# Improving a Nanobody Against a Transporter-Associated Domain, Mutation by Mutation

The target is the transporter-associated domain-containing protein from Enterobacterales.

Target sequence: MSPSLSEEVLQQSGGTILVDGTTNIRELNKAFDWALPADGSQTVNGMVLEELGDIPSLNVQVQIGKYNFEVLSMNDNVIKQVRVTPD

Starting nanobody, numbered sequentially from its first residue: EVQLVESGGGLVQPGGSLRLSCAASGVTSSNNLMGWFRQAPGKGREFVATHETFGGTGRTNYADSVKGRFTISRDNAGNSVYLQMNSLRAEDTAVYYCLFIEYLSSRGKIAIEYWGQGTQVTVSS

The two are predicted to dock like this:
Amino acid sequence: MSPSLSEEVLQQSGGTILVDGTTNIRELNKAFDWALPADGSQTVNGMVLEELGDIPSLNVQVQIGKYNFEVLSMNDNVIKQVRVTPD
Amino acid sequence: EVQLVESGGGLVQPGGSLRLSCAASGVTSSNNLMGWFRQAPGKGREFVATHETFGGTGRTNYADSVKGRFTISRDNAGNSVYLQMNSLRAEDTAVYYCLFIEYLSSRGKIAIEYWGQGTQVTVSS
């Protein structure tokens, strides 16, 4: 079995949540009844970059509140897409 | 939530045909993408074909290696996707995985990605 098919993806019955970096944090909270901090940056990209403090490598993970964010893609130092997993 | 059931794989001779099916249950959004990726032994996952429905508009895409031989289609309800595979070649041998992406926002910025368990296609004499 090729390692490009991760057991994580194949074993997840509820799917994985993908969020565009331009997504408004308040809208993301509303979509899933989540409690991400909305008193700073307005977008997921801004929030994740502020927490990291630097431009990330792909697949970097960061914990914000009760949620894990994995950077899936970047465009010109802007986070384009993340995977978000509540703890 | 969404569950995917794949079928239709098997053993076939070169030049033959197979039809893959993937049925999604638990779908709540008409904005979604369904499609197929494949993985041959020792290789990475490769895009095959997708059918995306967004804002009432359907769009299909195919990998260059399958254009003219494979056709993706959906049933009237849009909850099943099919891959008609004609003129099969040895290099089409792979596990074929159903992909389902459900868009939760009007601009597609929030989505959930689901993968099926895979169905084996073997093209051999």

Every structure and binding effect described here is a computed prediction; none has been measured in a laboratory.

## L99→H

For the L99→H variant, predicted affinity for the target rises relative to the starting design. Position 99 lies in the binder's CDR3, the loop that supplies most of the contacts. Neither the original leucine nor the new histidine settles against the target. The one recorded gain is remote: the binder's E1 now hydrogen-bonds to target S13. Histidine is more polar than leucine, which may suit a site that stays off the target, but the contacts don't really explain the gain. H99 joins the working design.

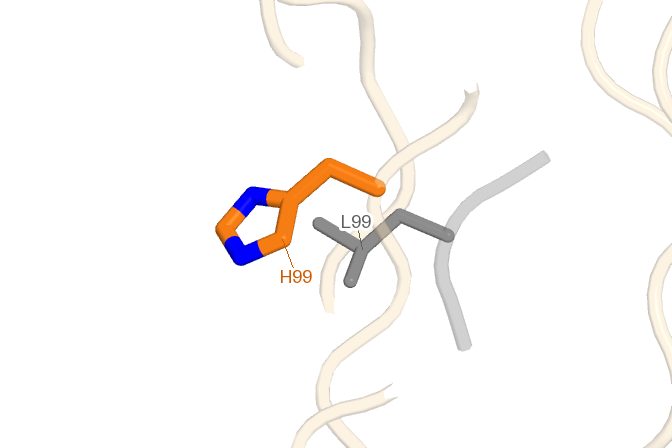
Close-up of L99→H, with the old side chain in gray and the new one in orange; target residues would be blue, but none is close enough to be drawn. Each close-up shows one of several predicted models, with close polar atoms joined by dashes; only those that persist from model to model count as bonds in the text.

## K109→H

With K109→H, this binder is predicted to grip the target about the same. K109, also in CDR3, sits over target D20 at the end of a strand. Its backbone hydrogen-bonds with the backbone of D20, its side chain rests against that residue, and it also hydrogen-bonds to T22. H109 keeps the backbone pairing and the D20 contact, swaps T22 for T23, and adds a hydrogen bond to E27. Meanwhile the E1–S13 bond disappears and the binder's I110 loses touch with target L28. These gains and losses may roughly cancel. The working design keeps K109.

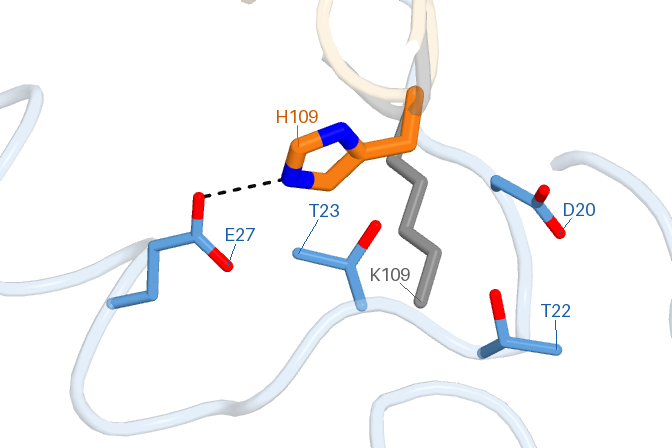
Close-up of K109→H beside target residues D20, T22, T23 and E27.

## I110→T

The binder bearing I110→T is predicted to stick to the target far worse than the working design. I110 fills a greasy spot, touching target T23 along with L28 and F32 on a helix. T110 still meets F32 and finds V19, but gives up T23 and L28. Threonine is smaller and more polar than isoleucine, so it probably makes a poorer partner for this hydrophobic patch. I110 stays.

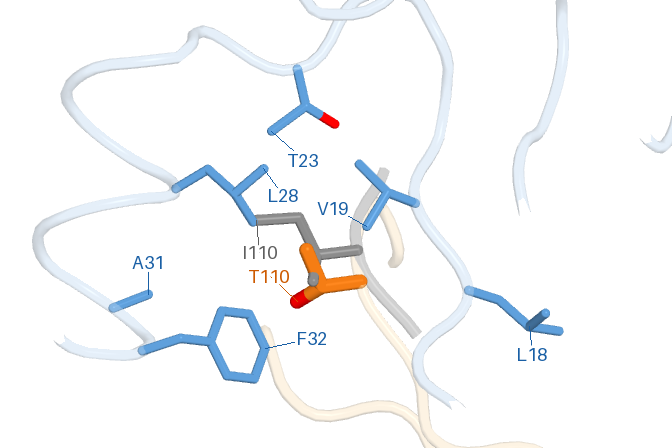
Close-up of I110→T near target residues V19, T23, L28 and F32.

## I101→R

In our computational screen, I101→R is predicted to weaken binding. In the working design, I101 in CDR3 has no lasting contact with the target. The much longer arginine does reach it, but only grazes L18 and Q81. Placing a charged side chain beside hydrophobic L18 is likely a poor trade. The working design keeps I101.

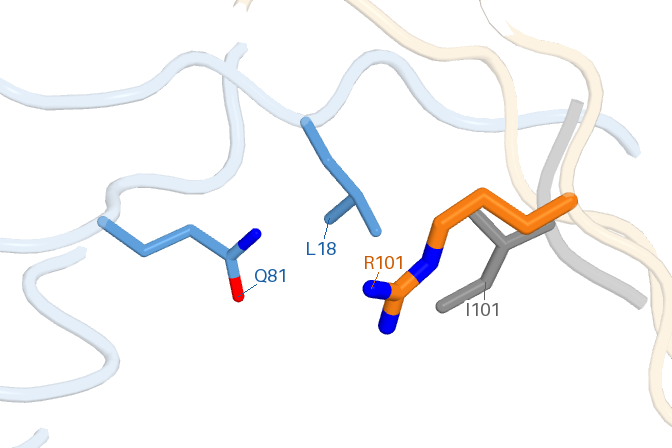
Close-up of I101→R near target residues L18 and Q81.

## R107→D

The binder mutation R107→D on the target: probable improvement, according to the predictions. R107 is a CDR3 residue that makes no lasting contact. Its replacement, D107, lies loosely near target E27, and both are negatively charged, which on its own should be mildly unfavorable. The contacts therefore don't explain this gain, and it is best taken as an observation without a mechanism. D107 joins H99 in the working design.

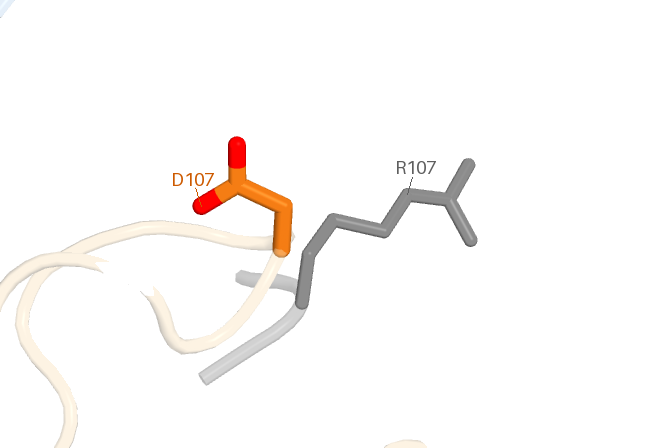
Close-up of R107→D, with no target residue close enough to be drawn.

## Y114→W

For the Y114→W variant, predicted affinity relative to the working design falls. Y114, near the end of CDR3, lies against target G14 and G15, two loop residues with no side chains of their own. W114 touches the same two glycines, so the contact list alone doesn't account for the loss. Tryptophan is bulkier and lacks tyrosine's hydroxyl, and either difference could matter. Y114 is retained.

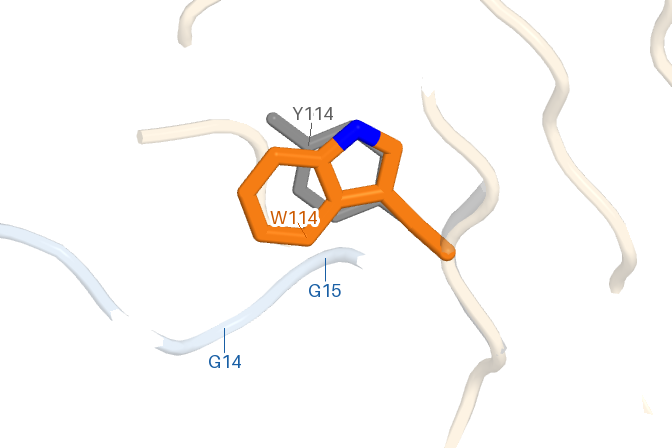
Close-up of Y114→W at target residues G14 and G15, with the old binder laid onto the new pose.

## K109→E

With K109→E, this binder is expected to grip the target worse. E109 preserves the backbone pairing with D20 and the hydrogen bond to T22, and even adds contact with T23. What changes is the charge: a positive lysine beside negative D20 becomes a negative glutamate. Repulsion between the two acids is the likely cost. This step is dropped and K109 remains.

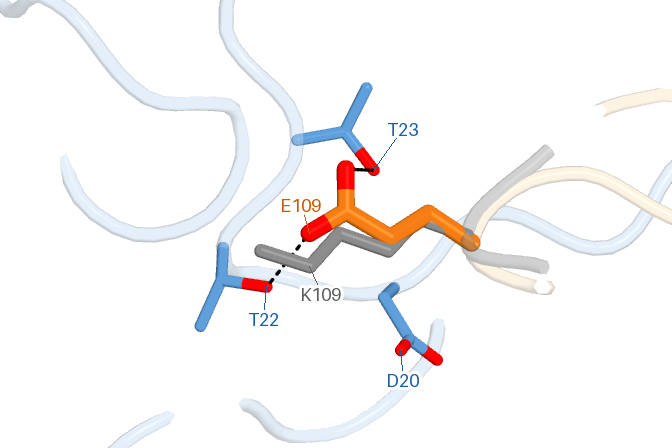
Close-up of K109→E beside target residues D20, T22 and T23.

## Y114→T

The binder bearing Y114→T is predicted to stick to the target worse than the working design. Where Y114 lies across G14 and G15, T114 makes only light contact with S13 and G15. Threonine retains a hydroxyl but has no aromatic ring, so it probably covers too little of this glycine surface. Y114 stays in place.

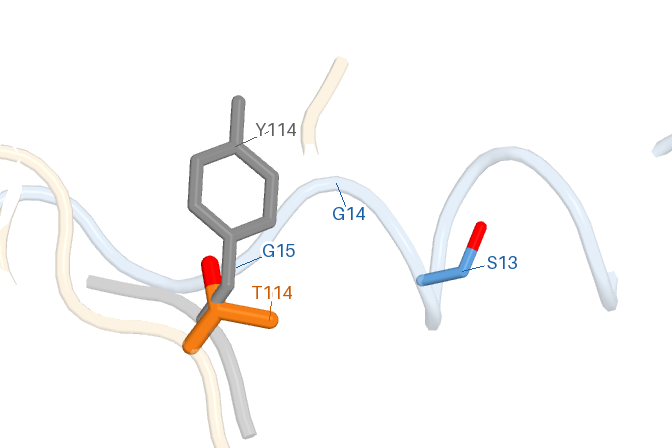
Close-up of Y114→T at target residues S13, G14 and G15.

## Y114→F

In our computational screen, Y114→F is predicted to weaken binding. This is the most delicate change at the position, since it removes only the hydroxyl. F114 still covers G14 and G15 and adds S13. Elsewhere in the binder, I101 reaches L18, I112 reaches I17, and E113 gains a hydrogen bond to T16. On paper the interface looks richer, yet it scores as weaker, a reminder that more contacts need not mean better binding. The hydroxyl seems to matter, although no hydrogen bond from it is seen. The working design keeps Y114.

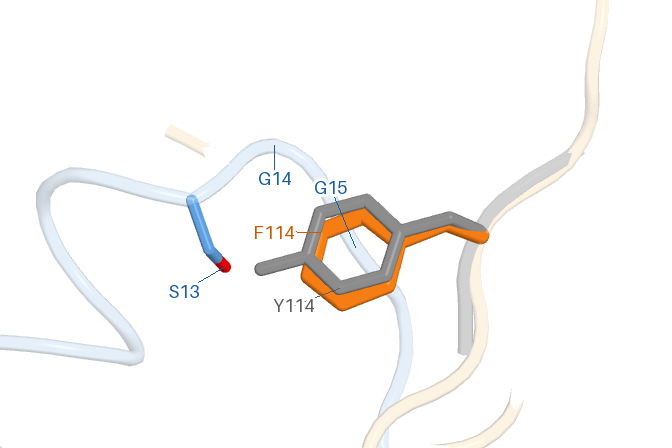
Close-up of Y114→F at target residues S13, G14 and G15, with the old binder laid onto the new pose.

## I110→P

I110→P on the target: probable impairment, and a large one, in the predictions. The isoleucine's contacts with T23, L28 and F32 have no dependable replacement, because the modelling yields no trustworthy placement for this variant. Proline's ring restricts the backbone, which may stop CDR3 from adopting the shape it needs. I110 stays.

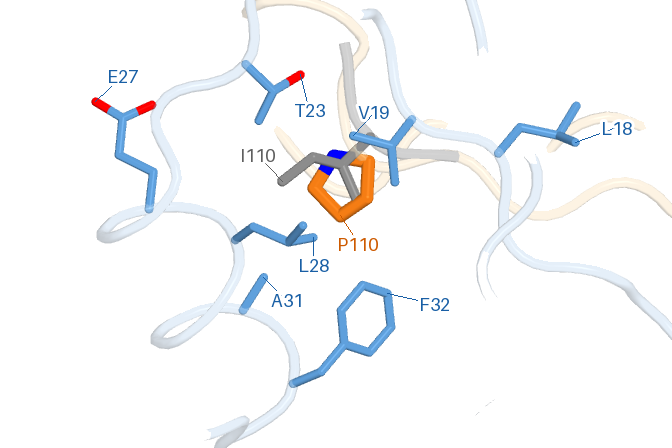
Close-up of I110→P near target residues T23, L28 and F32, with the variant laid onto the earlier design's pose.

## A111→Q

For the A111→Q variant, predicted affinity relative to the working design stays level. A111 meets the target through its backbone, which hydrogen-bonds with the backbone of L18 on a strand. Q111 keeps that bond, as a backbone contact plausibly can when only the side chain changes. The binder does shift, however, and its E113 loses a salt bridge with target R83. With no predicted gain, A111 is kept.

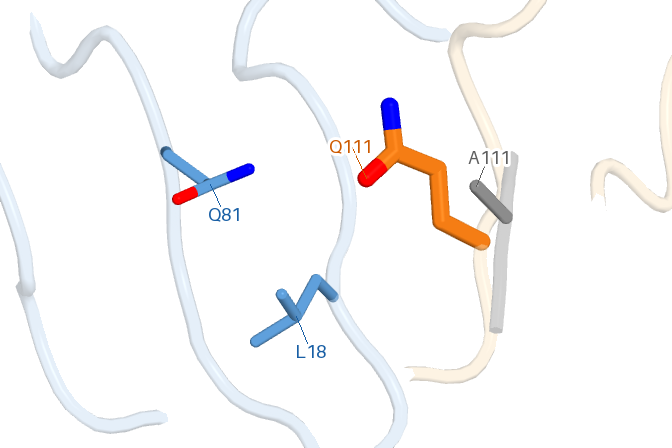
Close-up of A111→Q near target residues L18 and Q81.

## I112→L

With I112→L, this binder is predicted to grip the target worse. I112 rests against target G15, while L112 turns to I17 instead. The two side chains match in size and greasiness and differ only in where they branch, so shape is the likely issue. I112 remains in the working design.

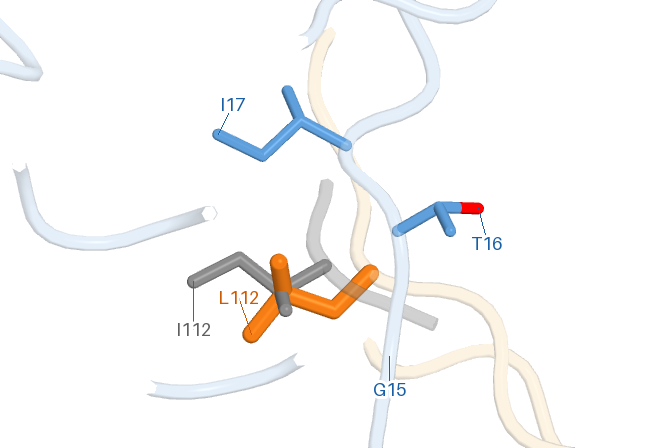
Close-up of I112→L near target residues G15, T16 and I17.

## I112→A

The binder bearing I112→A is predicted to stick to the target far worse than the working design. Here the side chain is cut down to a single methyl group, and the modelling can no longer place the binder reliably. Alanine probably offers too little hydrophobic bulk to replace the isoleucine's contact with G15. I112 stays.

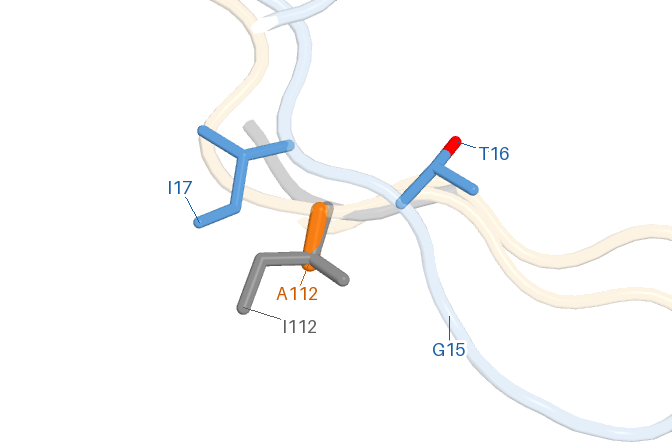
Close-up of I112→A near target residues G15, T16 and I17, with the variant laid onto the earlier design's pose.

## I110→T, now alongside D107

In our computational screen, I110→T is again predicted to weaken binding, this time in a design that carries D107. The loss is plain rather than large. As before, T110 touches V19 and F32 but misses T23 and L28. I101 now reaches L18, I112 reaches I17, and D107 no longer sits near E27, yet none of this rescues the variant. The smaller, more polar side chain remains the likeliest cause. I110 is kept.

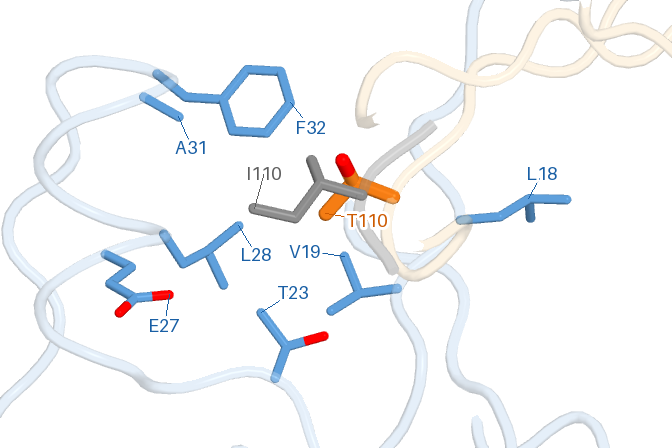
Close-up of I110→T in the D107-bearing design, near target residues V19, T23, L28 and F32.

## Y114→R

Y114→R on the target: probable impairment, as modelled. R114 only skims G14, and the neighboring I112 loses its contact with G15. Arginine is long and charged, and lacks the flat ring that lies over the glycines, so it is probably a poor substitute. The working design keeps Y114.

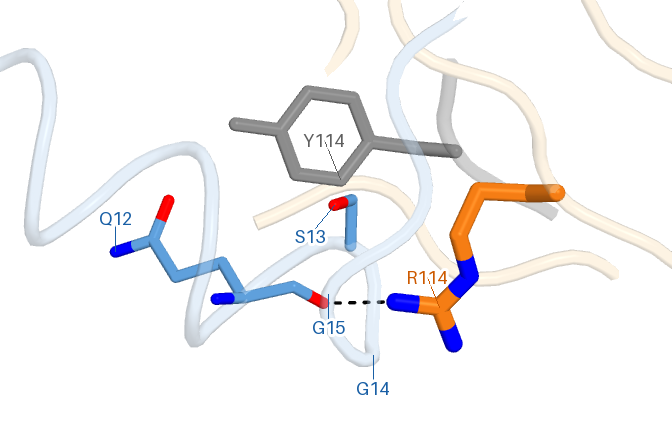
Close-up of Y114→R near target residues Q12, S13, G14 and G15.

## K109→Y

For the K109→Y variant, predicted affinity relative to the working design falls. Y109 retains the backbone pairing and the contact with D20, but loses the hydrogen bond to T22, and the binder shifts. Tyrosine also lacks lysine's positive charge, which probably suits the acidic D20. K109 stays.

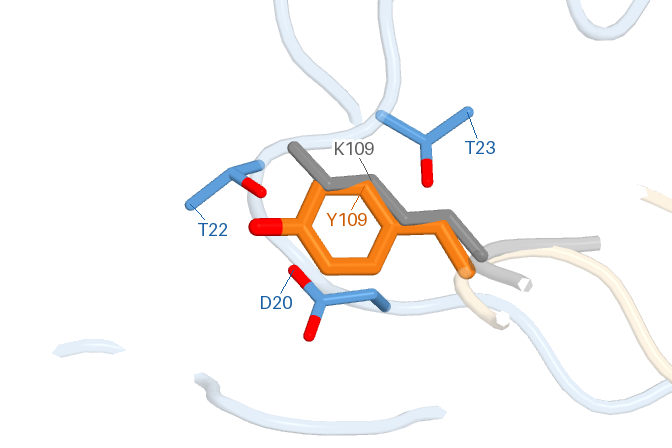
Close-up of K109→Y beside target residues D20, T22 and T23.

## E113→F

With E113→F, this binder is predicted to grip the target far worse. In the working design, E113 pairs backbone to backbone with T16, rests against L18, and forms a salt bridge with R83. F113 cannot form that salt bridge, and the modelling finds no dependable placement for the variant. Losing the negative charge opposite R83 is a likely contributor. E113 is retained.

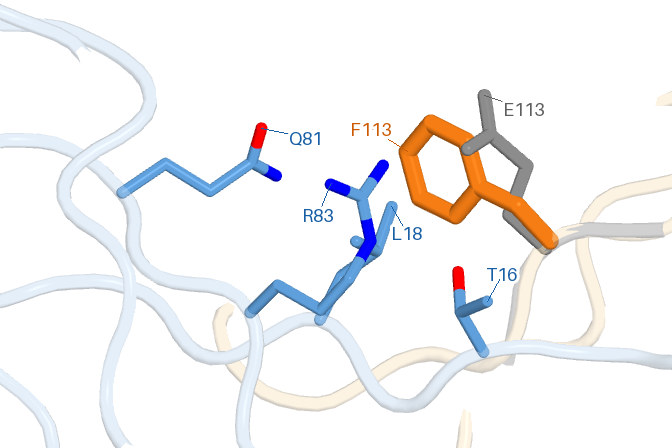
Close-up of E113→F near target residues T16, L18 and R83, with the variant laid onto the earlier design's pose.

## The final design

The best design carries L99→H/R107→D and is predicted to bind far better than the starting nanobody, though its modelled interface is only moderately certain.

Final sequence: EVQLVESGGGLVQPGGSLRLSCAASGVTSSNNLMGWFRQAPGKGREFVATHETFGGTGRTNYADSVKGRFTISRDNAGNSVYLQMNSLRAEDTAVYYCHFIEYLSSDGKIAIEYWGQGTQVTVSS

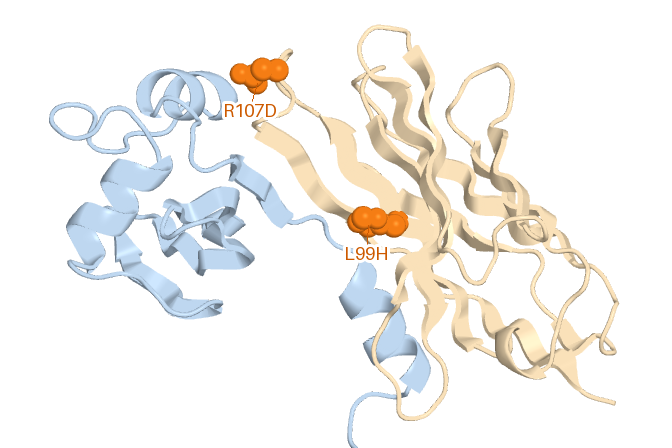
The whole final complex, with the target in pale blue, the binder in pale orange, and the side chains that differ from the start, H99 and D107, as orange spheres.

## What this target wants from a binder

The predictions favor a CDR3 that runs along the target's strand, pairing its backbone with T16, L18 and D20, while its side chains meet the surroundings.

At position 110, they favor isoleucine against T23, L28 and F32; threonine loses in both designs tested, and proline fails badly. At 112, isoleucine again does best, with leucine weaker and alanine far weaker. At 114, tyrosine beats tryptophan, phenylalanine, threonine and arginine over G14 and G15, which suggests that both ring and hydroxyl count.

Beside D20, position 109 favors lysine, tolerates histidine, and disfavors glutamate and tyrosine. At 113, glutamate suits R83, though phenylalanine is the only alternative tried. Position 111 works mainly through its backbone and accepts glutamine without gain. At 101, arginine is best avoided.

The two predicted improvements, H99 and D107, sit where direct contact is slight or absent. They are worth keeping, but their cause remains open. The broader lesson is to preserve the side chains that already fit the target, and to look for gains at the edges of the interface too.